Target, the regulatory protein RecX from a Gammaproteobacteria bacterium (possibly a single domain): MLNWRWIWKTRFVNCACRSVLKKRPTPPRVSDQAPIDSNPAEAFAQAYNRTLGLIARREHSAAELRRKLASRGYDDAVTQRVLEQLQDRGLQNDAVFAEEYVASKKRRGFGPMKITAELQQHGISRGQISELLAEQDEEWWANCRAAMNRKYGESVAADQRDLQRRSRFLQQRGFTASMVAKVIRENSE

Starting binder, a 125-residue nanobody: EVQLVESGGGLVEAGGSLRLSCVASGLNFSRFNLAWFRQVPGQEREFVSHILRSDGTTYYADSVKGRFTISRDNAKNAMYLQMNELKPDDTAVYYCAAIFLSNGREVRESHVDFWGQGTQVTVSS

The two are predicted to dock like this:
């Protein structure tokens, strides 16, 4: 008197239990238990968590994060996965990095030429750099004047050698020739 | 390394006040939305309060509205919770939390990126 439905149901219940067990989520990651050069999933989890700690302090460029992860021995595949996930979450964005970088360097008295060169080393496009620096022209003149005053006070240049020394200093800070010329002329007047 | 360190917990009589502090190292609070959670043994962590990074807008669980005030001081890398009119039901371990992205007024435990170690608050009746 075996019920065909009962036998079928019992077999499916057993199969379902095994299927459910086979469908269980992967065990919680035990990322810190394995060496850095172990399997790719553990390497990714470790690299991702380390990178969260880096961006917790400030914005980073993609290029900067690649360098830092490479210096710790993570391969390019792991690094690329980490960057893609951070970008998908909106936690890494070169445009946001560049905006913060410009603001910080301006506060420290650097000019647009030096900031441009440094942003290019971070892989920021020429178009993005041009937009960031063009919106701030009047502030560049004020920053150039402030850099001069910080170094030399409000003193008038003593002679032509002093004028050339001051000009060279401002150019090394990354101010343009026209900005430097304007600030030097204002000091002589 | 990131550390969030809570302080200011302790024993207080019902109706009393406490002020919790959370000080961070290894991270910049100005980059985060900040929250307080609390946990009673045997229960899940419960949302208490949230303060946004963008404009400092504050949110509170209904059970603490009008009694608790969250604030932040980014210059000191610190967050605070002023707790007034404390009740025995406020007894819990209180956790500092930092969240990169917040999508709502209440923060779920799963959205937290960094946790503190917790500080005990005990309210006697």

The site comprised the target's helical residues Leu52, Gly53, Ile55, Ala56, Arg57, Arg89 and Glu100, together with Arg58, Glu59 and Leu91 in loops. It thus mixed nonpolar surface with charged, mostly basic side chains. The nanobody approached it through CDR1 and CDR3. Residues are numbered sequentially along each chain, not by an antibody scheme. All structures and effects on binding were computed rather than measured.

## Round 1: positions 26 and 113

G26Y/D113K was predicted to diminish binding sharply relative to the starting design. In CDR1, Gly26 had made a backbone hydrogen bond to the target's Arg57, and in CDR3, Asp113 had formed a salt bridge with the target's Arg89. The variant could not be placed reliably. Lysine would set one positive charge against another, a plausible cause, although the bulky tyrosine may also have contributed.

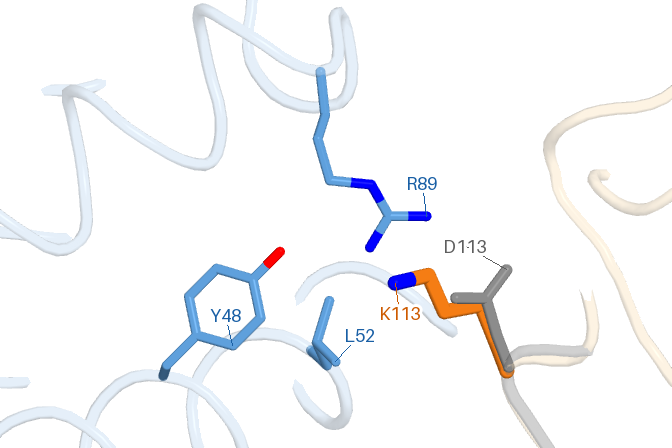
D113K laid onto the earlier pose near target Tyr48, Leu52 and Arg89, with the old side chain gray, the new one orange and the target's residues blue. Throughout, dashed lines are the polar contacts of just the one model drawn; the text counts only contacts that most of the models share.

## Round 2: positions 31 and 113

R31F/D113E underperformed the starting design by a wide margin in silico. The binder's Arg31, in CDR1, had hydrogen-bonded to the backbone of target Ile55, rested against Arg58 and paired with Glu59. Phenylalanine can supply neither the hydrogen bond nor the charge, while glutamate keeps the charge of Asp113 but extends its reach. With no dependable pose, the two effects could not be separated.

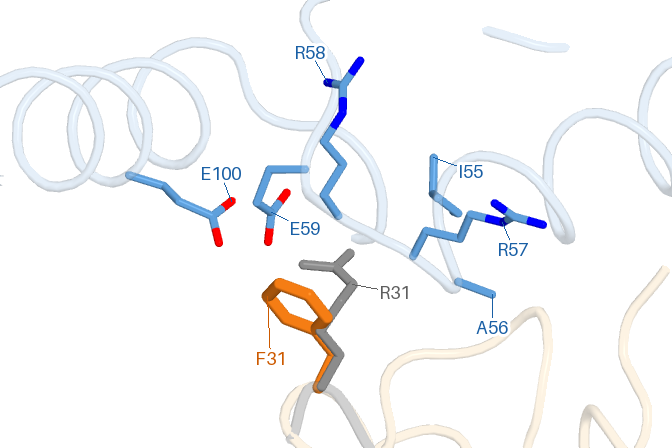
R31F laid onto the earlier pose beside target residues Ile55 through Glu59 and Glu100.

## Round 3: positions 101 and 111

L101N/H111E brought a large predicted gain. In CDR3, Leu101 had lain against the target's Arg89 and Leu91, whereas Asn101 only grazed them in a shifted pose. Neither histidine nor glutamate at binder position 111 made lasting contact. A small polar residue may suit the surroundings of Arg89, and added negative charge may suit a basic site, but the contacts did not explain the gain. The variant became the current lead, carrying both swaps forward.

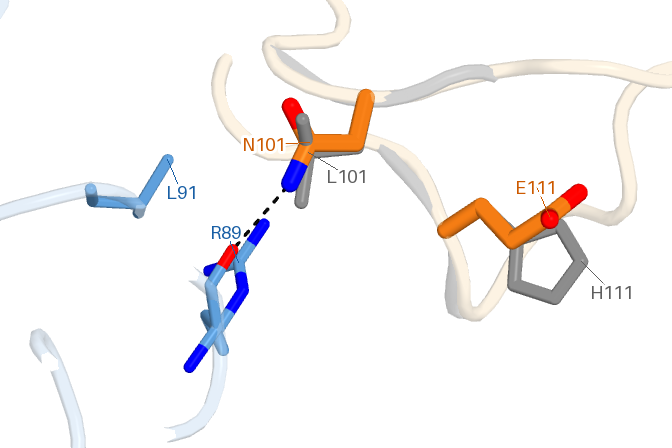
L101N/H111E with target Arg89 and Leu91, the old binder laid onto the new pose.

## Round 4: positions 27 and 101

With L27D/N101L, predicted binding was greatly reduced from that of the current lead. Leu27 in CDR1 had covered the target's Ala56, and no trustworthy pose emerged for the variant. Aspartate is costly to bury against a methyl group, which may account for part of the loss. The return of leucine at 101 may account for another part.

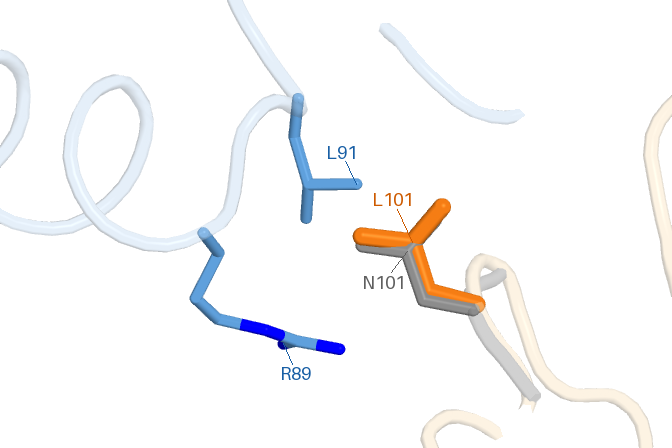
N101L laid onto the earlier pose near target Arg89 and Leu91.

## Round 5: positions 28 and 101

N28D/N101G produced a large predicted loss. The binder adopted a different pose, yet Asp28 in CDR1 retained what Asn28 had provided: a main-chain hydrogen bond with target Ala56 and packing against Arg57. Gly101 lost even the light touch on Arg89 and Leu91. Glycine may have loosened CDR3, but these small contact changes did not account for so large a drop.

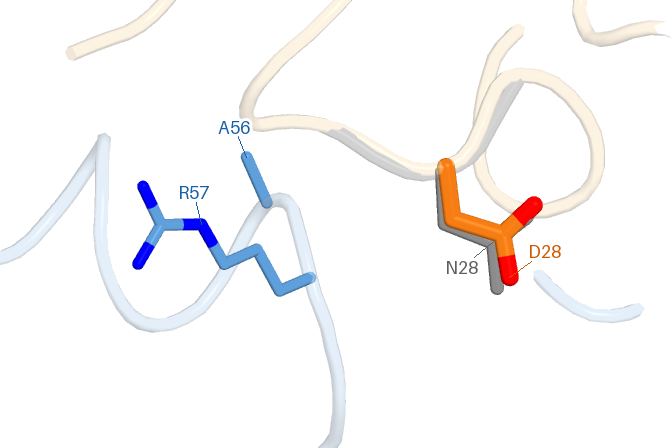
N28D with target Ala56 and Arg57, the old binder laid onto the new pose.

## Round 6: positions 28 and 113

In silico, N28M/D113Y fell far below the current lead. Its placement was too uncertain to assign contacts. Methionine could in principle keep the main-chain bond from position 28 to target Ala56, but tyrosine cannot replace the ionic pairing of Asp113 with target Arg89. Loss of that pair was a likely contributor.

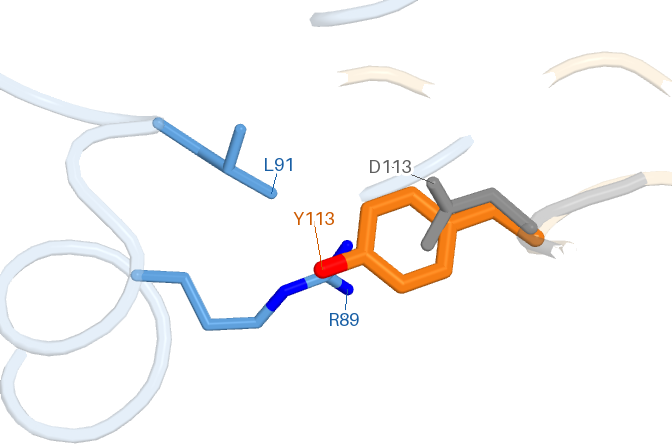
D113Y laid onto the earlier pose near target Arg89 and Leu91.

## Round 7: positions 28 and 31

N28S/R31L was predicted to diminish binding substantially. As the pose shifted, Ser28 kept the backbone bond to target Ala56 but no longer leaned on Arg57. Leu31 lay against target Ala56, Arg57 and Arg58, without the arginine's hydrogen bond to Ile55 or salt bridge to Glu59. Nonpolar contact apparently could not make up for these combined losses.

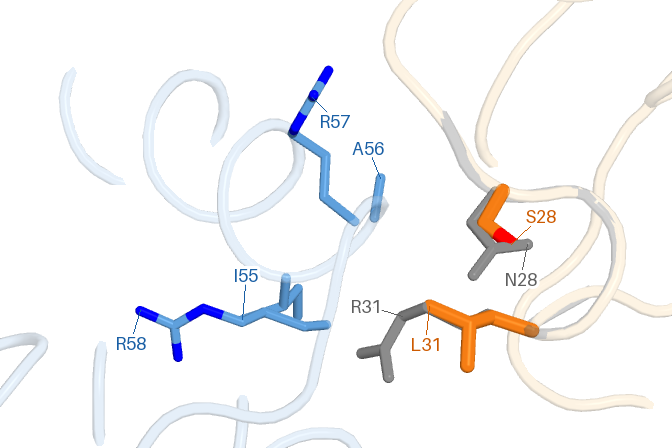
N28S/R31L with target Ile55, Ala56, Arg57 and Arg58, the old binder laid onto the new pose.

## Round 8: positions 31 and 113

A steep predicted loss followed R31Y/D113R. Both of the binder's salt-bridging residues were replaced, and no reliable pose was found. Tyrosine offers no positive charge to the target's Glu59, and arginine at 113 would be expected to repel the target's Arg89.

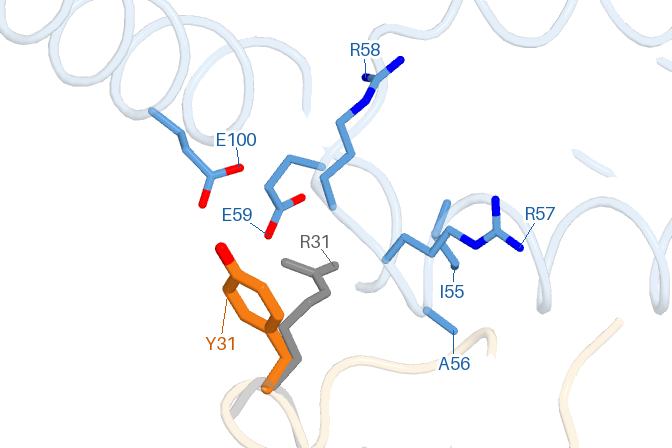
R31Y laid onto the earlier pose beside target residues Ile55 through Glu59 and Glu100.

## Round 9: positions 26 and 27

G26Y/L27N underperformed the current lead in silico. In a shifted pose, Tyr26 packed against the target's Arg57 in place of the glycine's backbone hydrogen bond, while Asn27 lost the leucine's contact with Ala56. Aromatic rings often sit well against arginine, but here that contact seemed insufficient to offset what was given up.

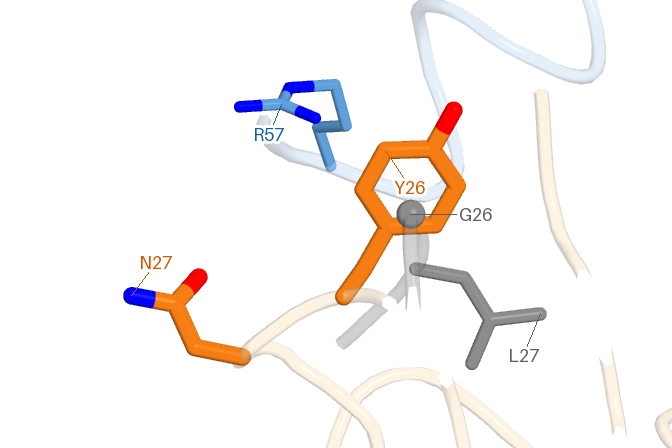
G26Y/L27N with target Arg57, the old binder laid onto the new pose.

## Round 10: positions 29 and 32

Predicted binding was improved by F29I/F32L, both in CDR1. Position 29 had no persistent target contact before or after, and Leu32 sat against target Ala56 as Phe32 had. The gains appeared in CDR3: as the pose shifted, the binder's Phe100 picked up contact with target Leu52, and Asn101 hydrogen-bonded to Arg89. The smaller aliphatic residues may have let the nanobody settle more favorably, though neither was tested alone. This variant, with both swaps, became the current lead.

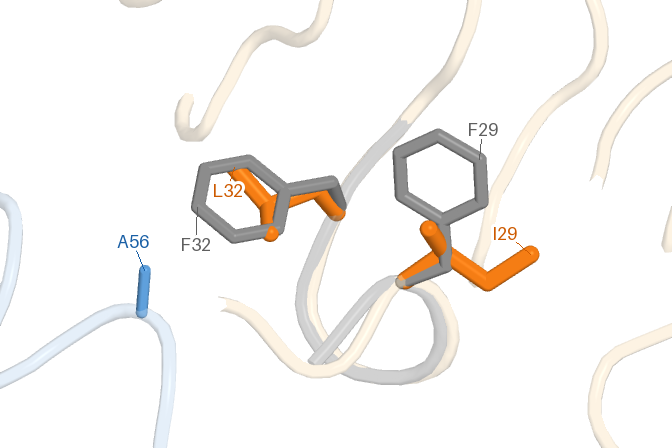
F29I/F32L with target Ala56, the old binder laid onto the new pose.

## Round 11: positions 27 and 101

L27G/N101L gave a predicted loss against the new lead. The pose moved, and Gly27 merely brushed target Ala56 and Arg57, where leucine had packed on Ala56. Asn101 had hydrogen-bonded to target Arg89, including its backbone, whereas Leu101 simply rested on Leu91. The result was consistent with a preference for nonpolar bulk at 27 and a polar side chain at 101.

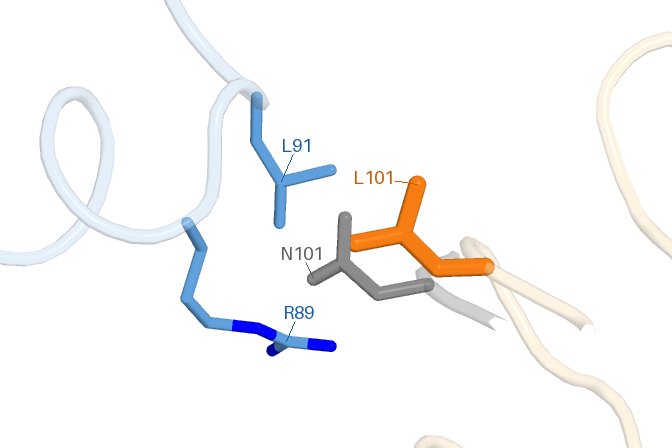
N101L with target Arg89 and Leu91.

## Round 12: positions 113 and 114

For D113G/F114Y, predicted binding was severely reduced. Phe114 in CDR3 had covered the target's Leu52, Gly53 and Ala56, a helical surface well suited to a nonpolar ring. The variant had no convincing pose. Tyrosine's hydroxyl might be hard to accommodate there, but glycine at 113 also removed the charge that paired with target Arg89.

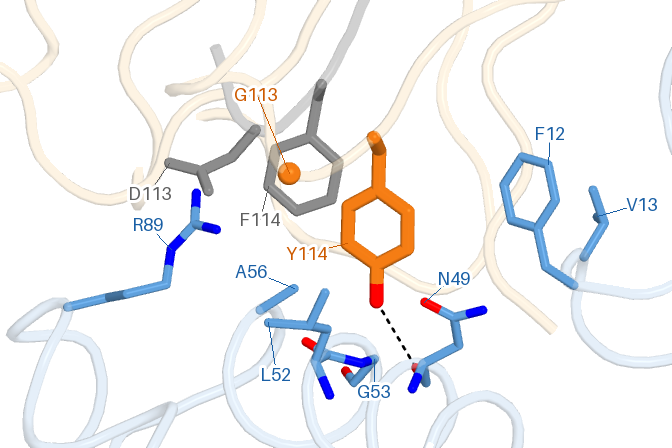
D113G/F114Y with target residues including Asn49, Leu52, Gly53, Ala56 and Arg89.

## Round 13: positions 31 and 110

R31I/S110T was predicted to diminish binding. In a shifted pose, Ile31 reached only the target's Ala56, giving up the arginine's bonds to Ile55 and Glu59 and its packing along Arg57 and Arg58. Position 110 in CDR3 made no steady contact as serine or threonine, so the swap at 31 was the likelier cause.

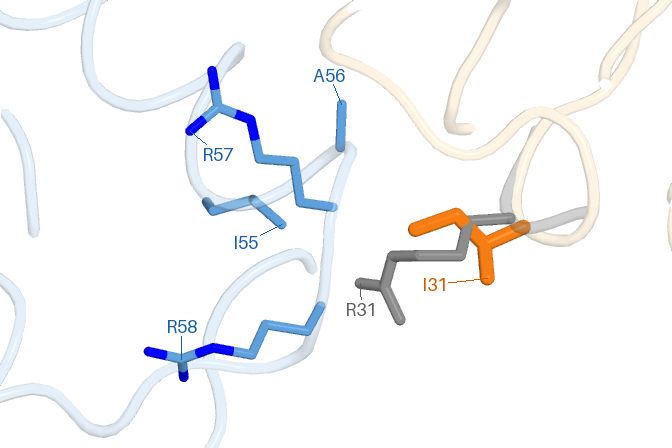
R31I with target Ile55, Ala56, Arg57 and Arg58, the old binder laid onto the new pose.

## Round 14: positions 109 and 113

E109L/D113G underperformed heavily in silico. The pose shifted, and Gly113 had no lasting contact in place of the salt bridge to target Arg89. Neither glutamate nor leucine at CDR3 position 109 engaged the target steadily. This pointed to the missing aspartate, although both swaps removed negative charge.

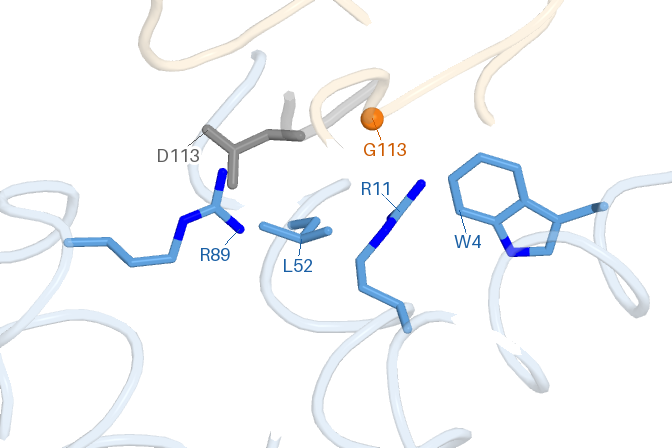
D113G with target Trp4, Arg11, Leu52 and Arg89.

## Round 15: positions 26 and 109

G26L/E109K left predicted binding essentially unchanged. By this stage Gly26 only skimmed the target's Gly53 and Arg57, and Leu26 did the same despite a shift in pose. Lys109, like the glutamate, had no steady partner. Tolerance of this charge reversal suggested that position 109 mattered little. The current lead was retained.

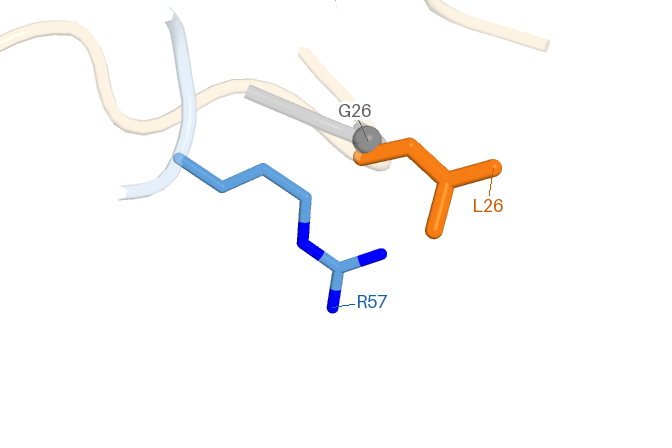
G26L with target Arg57, the old binder laid onto the new pose.

## The design and its site

The best design was that of round 10, carrying F29I/F32L/L101N/H111E. It far outperformed the starting nanobody in silico, and its interface was predicted with moderate confidence.

Final sequence: EVQLVESGGGLVEAGGSLRLSCVASGLNISRLNLAWFRQVPGQEREFVSHILRSDGTTYYADSVKGRFTISRDNAKNAMYLQMNELKPDDTAVYYCAAIFNSNGREVRESEVDFWGQGTQVTVSS

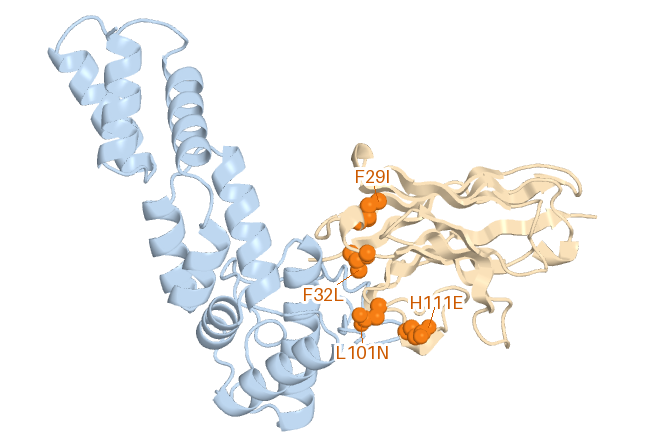
The final complex, with the target pale blue, the binder pale orange and the side chains that differ from the start as orange spheres.

The predictions favored a nonpolar center flanked by matched polar groups, with the caveat that every swap was tested in a pair. The binder's Leu27, Leu32, Phe100 and Phe114 all met the target's Ala56. Both phenylalanines also covered Leu52, and Phe100 extended to Ile55 and Leu91. The binder's Asn28 added a main-chain bond to Ala56 and packing on Arg57.

On one flank, the favored residue was arginine at binder position 31, serving both the backbone of target Ile55 and the charge of Glu59. On the other, target Arg89 was best matched by aspartate at 113 and a hydrogen-bonding asparagine at 101. The smaller aliphatic pair at 29 and 32 was preferred to the two phenylalanines, while positions 26 and 109 appeared to allow some latitude.

The predictions argued against nonpolar or aromatic residues at 31, polar residues or glycine at 27, and leucine or glycine at 101. Variants replacing Asn28 also lost ground, and every variant replacing Asp113, even with glutamate, showed a large predicted loss.